Substitutions in a minibinder against a Streptomyces acetyltransferase

Target, an acetyltransferase from Streptomyces: MVGHIAVNSPQPEEEVARLWRETSGDDDSHIGVLARLFVAREARKASVGKLLMEAATAFARERHLRLVLEVLTKDAAAIRLYERLGWQRIGEAVHTFGGKQVDAVCFVAPA

Starting binder: QNLKNGKLVMILEFDKNGWTVDIMPFPDPNISDEEILKEKEKFHKKYPKKFRFAGLLDDDEDDEYKEILKEYQ

The two are predicted to dock like this:
Amino acid sequence: MVGHIAVNSPQPEEEVARLWRETSGDDDSHIGVLARLFVAREARKASVGKLLMEAATAFARERHLRLVLEVLTKDAAAIRLYERLGWQRIGEAVHTFGGKQVDAVCFVAPA
Amino acid sequence: QNLKNGKLVMILEFDKNGWTVDIMPFPDPNISDEEILKEKEKFHKKYPKKFRFAGLLDDDEDDEYKEILKEYQ
């Protein structure tokens, strides 16, 4: 396996889905959440990341989903990828893991 | 290792709380369903389904994600 991406139904209390619902009026049946974008090191020259994003976008289009995602604010490479693909920031979320706060940026796919 | 000769696999699963689709490129166009499921299970051991961040992950590099992933194990 040279890469992976998931599209998930939104969870009831998931911040990125809430932010998009409040902004757009969309309900959960029209929202898909991206997660776990993985690209094996040997596959980087083949643009696997772009292929995965295109495949997720095609899946979403066929099912009338608007895609959203959360990414750590420290993940500069991922943020640059999403901005280069035309994804737009819609807010931020704060999570707690092991008593530590972790900041995430929320994006929505281009219209 | 090129998707020109490979296979893009989509696996849709449903549970009590919703659905998930895993999208996985394989370099071998003739990969068996059993091998696909083994690779998917191997991936989810490292990146559990509850891990819902879309970081740019790879084989070994994300120390911040490693700390978060420990909380899901």

All structures and binding outcomes here are computed from modelled complexes, not measured.

Is the F26L, L56M, Y65F variant predicted to bind the target more strongly than the starting design?

Prediction: No, it appears to bind more weakly. The binder's Met56 keeps the old loop contacts and also reaches target Leu81, but Leu26 gives up target Met1. In the second helix, Phe65 lacks the hydroxyl that bonded to target Asp75 and also leaves target Leu72. These losses may outweigh the gain.

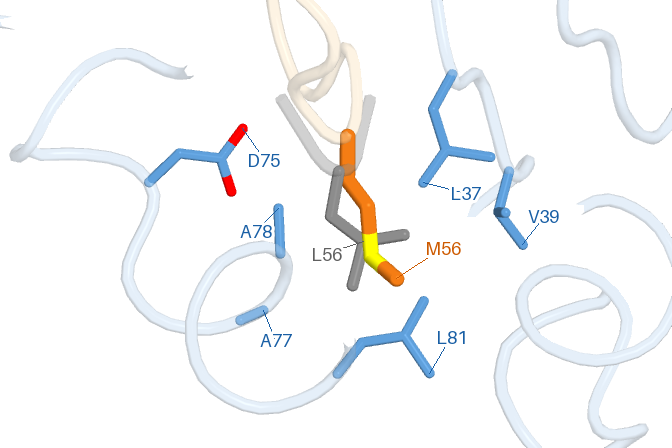
L56M near target Leu37, Ala77, Ala78 and Leu81, with the old side chain gray, the new one orange and target residues blue. Each close-up shows one of several predicted models, with close polar atoms joined by dashes; the text counts only contacts that most of the models share.

Is the P48Y, R52N variant predicted to be worse at binding than the best design so far?

Prediction: Yes, far worse. Both new loop residues meet target Arg36. However, the binder's Arg52 lay against target Asn8, bonded to the Ser9 backbone and formed a salt bridge with Glu14. Short, neutral asparagine does none of this, a likely cost.

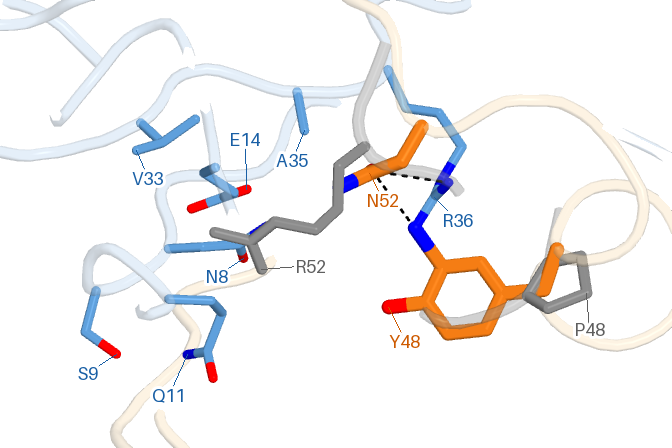
R52N and P48Y near target Asn8, Ser9, Glu14 and Arg36.

How should the R52V, I68L variant rank against the best design so far in predicted binding?

Prediction: Below it. Val52 cannot replace arginine's polar interactions, and Leu68, in the second helix, loses the hold isoleucine had on target Leu72, Phe97 and Val102. The binder also settles differently, so the damage is hard to apportion.

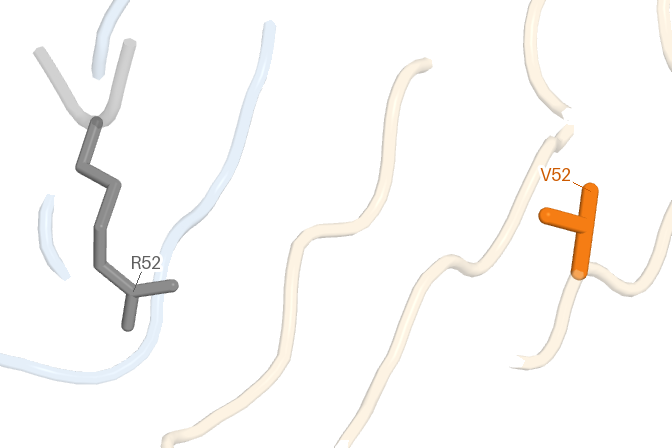
R52V, with the old binder laid onto the new pose.

Are I23W, A54Q and D58Y together expected to weaken or strengthen the binder's grip?

Prediction: They weaken it greatly, and no reliable complex emerges. Ile23, in the binder's second strand, rested on target Ile5, Ala55 and Ala56. In the binder's loop, Ala54 sat against target Leu34 and Leu69, and Asp58 against Arg41. All three replacements are larger, so crowding is plausible.

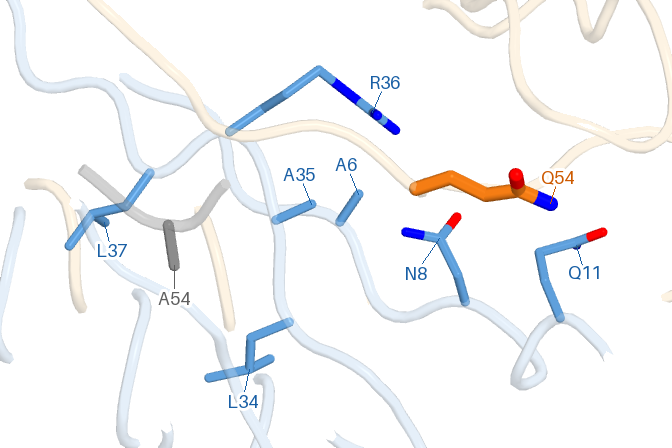
A54Q laid onto the earlier design's pose, near target Leu34, Ala35, Arg36 and Leu37.

Are L8V, D22L and R52S predicted to disrupt association with the target?

Prediction: Yes, association is disrupted. Val8, in the first strand, picks up target Leu51, but Leu22 cannot keep aspartate's hydrogen bond to target His4. Ser52 still touches target Glu14, without the salt bridge. The lost polar pairings probably matter more than the added nonpolar contact.

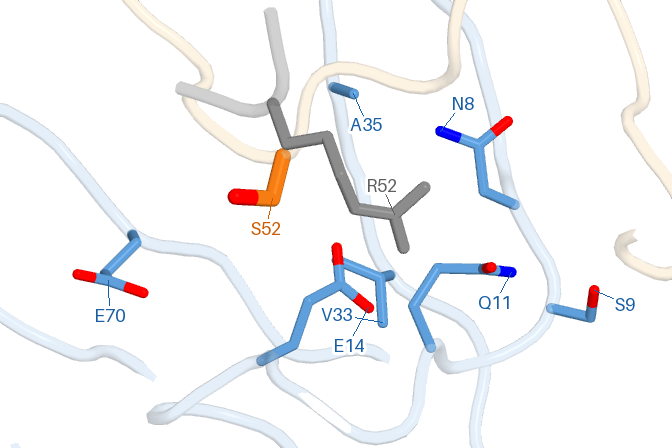
R52S near target Asn8, Ser9 and Glu14.

Will I23N and E61W let the modelled binder engage the target more strongly?

Prediction: No, far less strongly. Trp61 gives an idle loop position a contact with target Asp75, but Asn23 loses both its nonpolar contacts and its backbone pairing with target Ile5, and the binder repositions. A polar amide seems ill suited to that greasy patch.

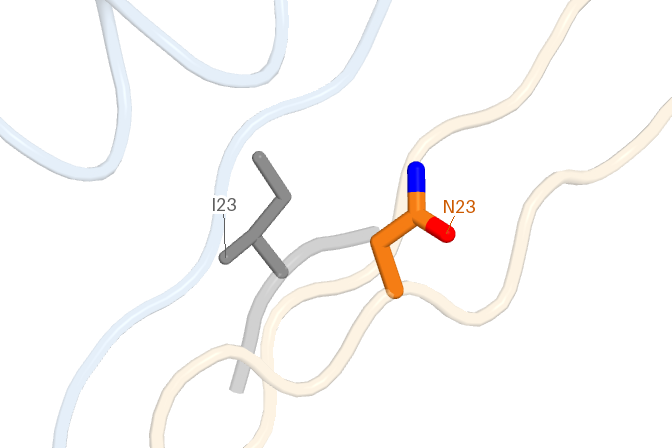
I23N, with the old binder laid onto the new pose.

Is the I23M, F26L, Y47R variant predicted to bind more strongly?

Prediction: No, it appears to bind more weakly. Met23 keeps isoleucine's contacts and adds target Phe59, while Arg47, in a loop, adds target Phe38 and a bond to the Leu37 backbone. Yet Leu26 again loses target Met1, and the binder's Pro25 stops pairing with target Val2. Loosening at this end of the strand may cancel the gains.

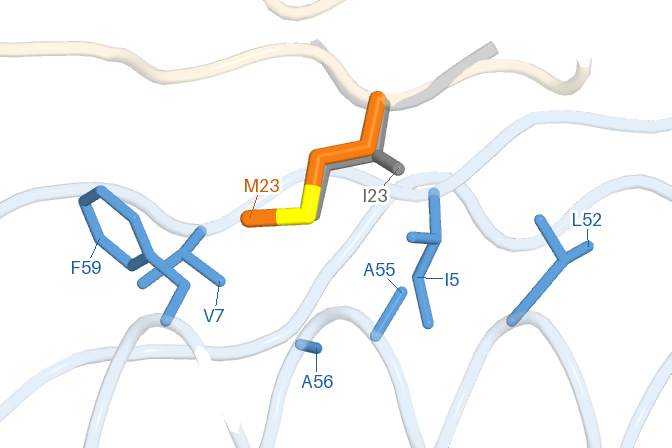
I23M near target Ile5, Ala55, Ala56 and Phe59.

Is the L56K, L57Q variant predicted to be worse at binding than the best design so far?

Prediction: Yes, much worse, with no dependable binding arrangement. The binder's Leu56 nestled among target Leu37, Ala77 and Ala78, and Leu57 lay along target Arg36, Leu37 and Phe38. Burying charged or polar groups against these largely nonpolar surfaces is probably costly.

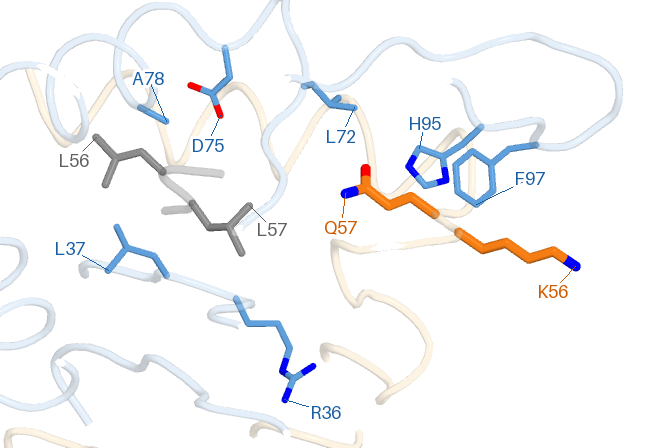
L57Q and L56K laid onto the earlier design's pose, near target Arg36, Leu37, Asp75 and Ala78.

Where does the L57F, Y65H, Y72K variant rank in predicted binding?

Prediction: Far below the best design so far. The binder moves, and Phe57 keeps target Phe38 but loses backbone pairing with Leu37 and Val39, bonding to Arg44 instead. His65 only grazes target Asp75, while Lys72 still reaches target Phe97. The disturbed loop and the missing tyrosine bond could both contribute.

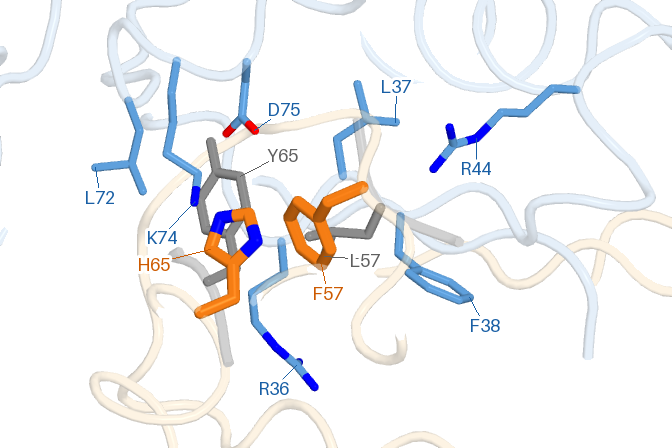
L57F and Y65H near target Leu37, Phe38, Arg44 and Asp75.

Should L3Q and I23F be expected to weaken or strengthen the grip?

Prediction: Neither, the grip is essentially unchanged. Gln3, near the binder's amino terminus, lets go of target Leu51. Phe23 preserves isoleucine's contacts and adds target Phe59, suggesting that the patch accepts a phenyl ring. Neither substitution is kept.

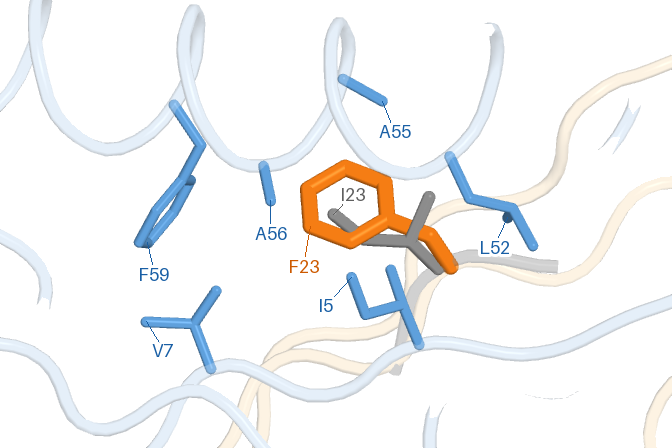
I23F near target Ile5, Ala55, Ala56 and Phe59.

Do F43E, K49N and L56Y disrupt the modelled association?

Prediction: Yes, severely, leaving no trustworthy complex. Phe43, in the binder's first helix, covered target Met1, His4, Arg36 and Phe38, a surface glutamate probably suits poorly. Tyr56 may also overfill leucine's site. Lys49 bonded to target Arg36 through its backbone, so its replacement is harder to judge.

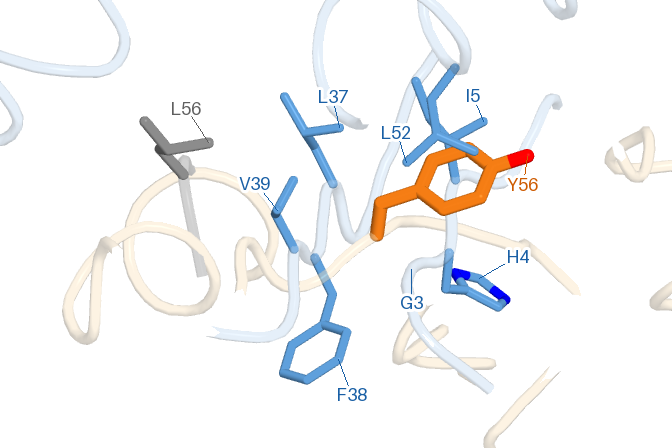
L56Y laid onto the earlier design's pose, near target Ile5, Leu37, Phe38 and Val39.

Are I23R and F43Q predicted to let the binder engage more strongly?

Prediction: No, far less strongly. Arg23 finds no lasting partner, Gln43 retains only target Met1, and the binder sits differently, with its Trp19 no longer paired to target Ser9. Both substitutions put polar groups where nonpolar ones seem preferred. The starting design remains the best so far.

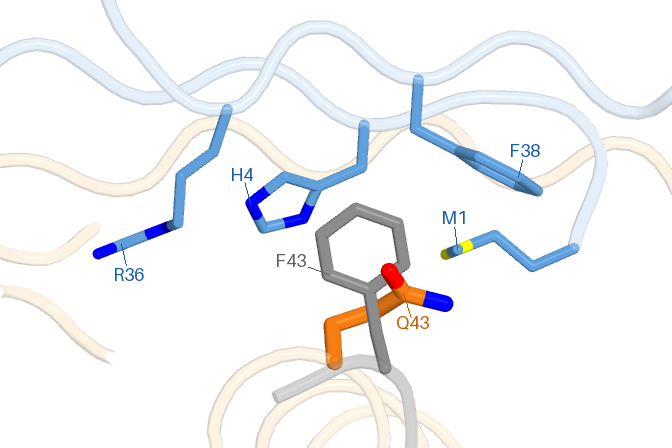
F43Q near target Met1, His4, Arg36 and Phe38.

Is the P25F, L37Q, L69I variant predicted to bind more strongly?

Prediction: Yes, it appears to bind more strongly, and all three substitutions are carried forward. Unlike proline, Phe25 has a backbone NH to donate, and the binder's strand now pairs with target Gly3 as well as Val2. Its side chain trades target Leu52 for Val48. Helix positions 37 and 69 have no steady target contact before or after, making Phe25 the likeliest contributor, though it is not tested alone.

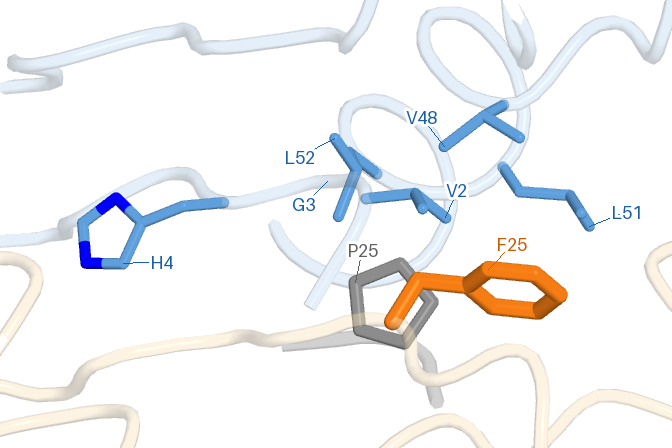
P25F near target Val2, Gly3, Val48 and Leu52.

Is the M10E, E71K variant predicted to be worse at binding than this new best design?

Prediction: No, it's better, and both substitutions are kept. In the first strand, Glu10 merely brushes target Phe59, which methionine rested against. In the second helix, Lys71 touches target Phe97 as glutamate did. The binder's Ala54 gains side-chain contact with target Tyr82, but the contacts do not clearly explain the improvement.

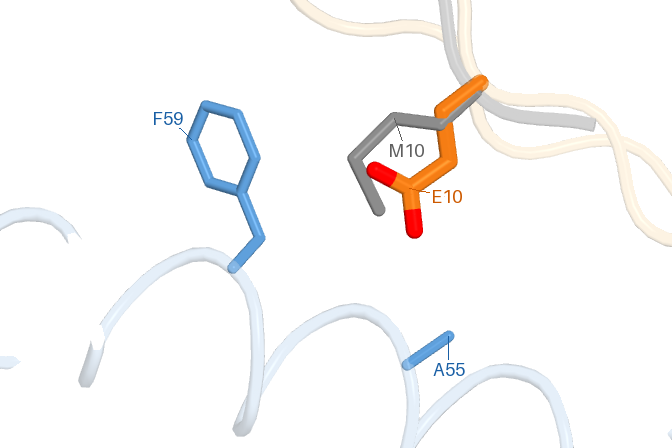
M10E near target Ala55 and Phe59.

How should the F25P, K71E variant rank against the best design so far in predicted binding?

Prediction: Far below it. Both positions revert to their starting residues. Pro25 loses the backbone bond to target Gly3 and exchanges target Val48 and Leu51 for Leu52, while Glu71 still meets target Phe97. This supports the value of longer strand pairing, although the charge reversal may share the blame.

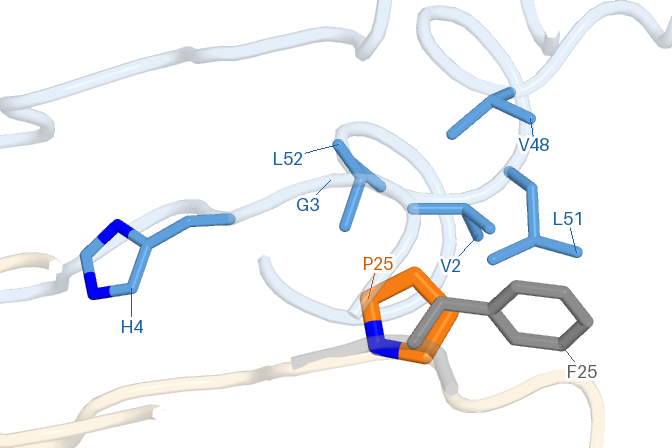
F25P near target Val2, Gly3, Val48, Leu51 and Leu52.

Do A54F and Y65K weaken or strengthen the predicted grip?

Prediction: They weaken it. Phe54 reaches further, to target Ile5, Leu34, Leu37 and Met53, but loses its backbone bond to Tyr82, and nearby Leu56 slips from target Asp75 and Ala78. Lys65 forms a salt bridge with target Asp75 but abandons Leu72 and Lys74. The added contacts may come at the expense of the loop's fit.

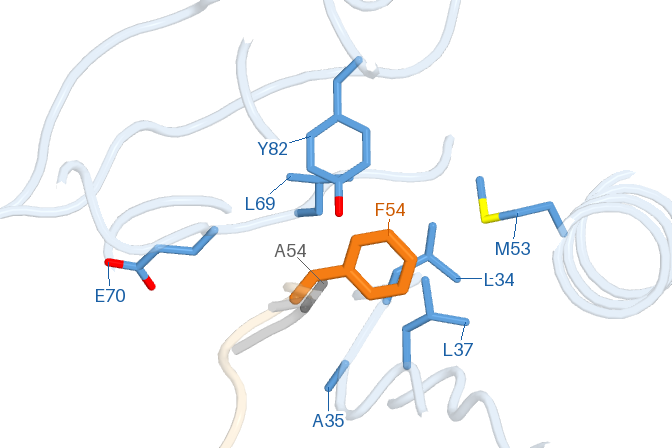
A54F near target Leu34, Leu37, Met53, Leu69 and Tyr82.

Are E41D, E64F and K71D expected to disrupt association?

Prediction: Yes, they disrupt it. Position 41, in the first helix, stays clear of the target, and Asp71 still touches target Phe97. Phe64, in the second helix, lies against target Leu72 and Lys74 but forfeits glutamate's salt bridge to Lys74. The binder's Asp62 loses its own bridge too, suggesting that this lysine favors acidic partners.

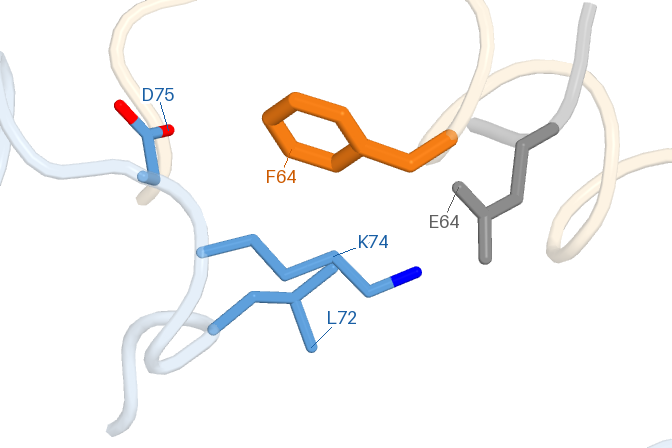
E64F near target Leu72, Lys74 and Asp75.

Will W19L, L57F and D62W let the modelled binder engage more strongly?

Prediction: No, less strongly. On the second strand, Leu19 keeps its backbone bonds and target Phe59, but cannot span Val7, Asn8 and Leu65 as tryptophan did. Phe57 loses target Arg36 and Phe38, and Trp62 swaps the loop's salt bridge to target Lys74 for contact with Asp75. Any of these losses could contribute.

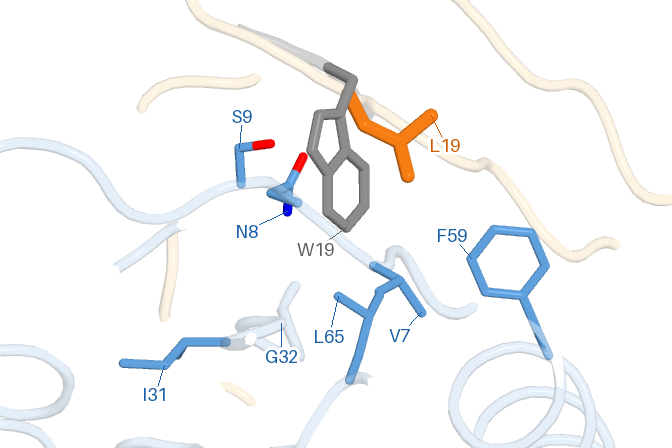
W19L near target Val7, Asn8, Ser9, Phe59 and Leu65.

The best design overall carries M10E, P25F, L37Q, L69I and E71K. It is predicted to bind far better than the start, with a confidently modelled interface.

Final binder: QNLKNGKLVEILEFDKNGWTVDIMFFPDPNISDEEIQKEKEKFHKKYPKKFRFAGLLDDDEDDEYKEIIKKYQ

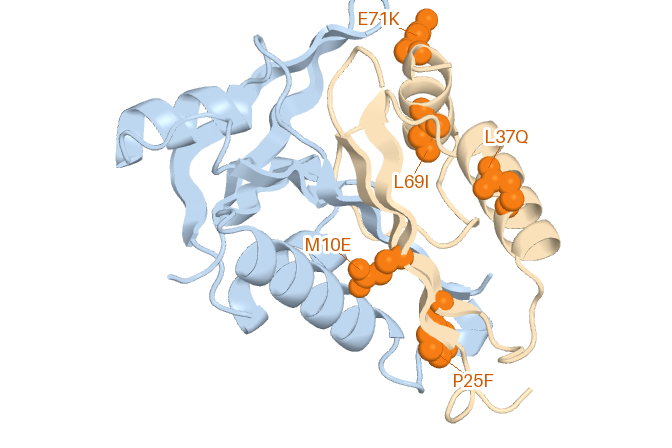
The final complex, with the target pale blue, the binder pale orange and side chains that differ from the start as orange spheres.

What does this target want from a binder?

The predictions favor a strand paired with the target's backbone from Val2 to Ser9. It carries a broad aromatic at binder position 19, a nonpolar residue such as isoleucine or phenylalanine at 23, and phenylalanine at 25 and 26. Phe43 covers the adjoining surface around target His4 and Phe38.

In the binder's loop, they favor Arg52 facing target Glu14, a small residue at 54, and leucines at 56 and 57. Beyond these, acidic residues at 62 and 64 meet target Lys74, Tyr65 bonds to target Asp75, and Ile68 rests on target Leu72, Phe97 and Val102.

Since substitutions always come in groups, these preferences are inferences. The predictions argue against proline at 25, polar side chains at 23, 43, 56 and 57, and bulk that adds contacts at the cost of backbone bonds or salt bridges.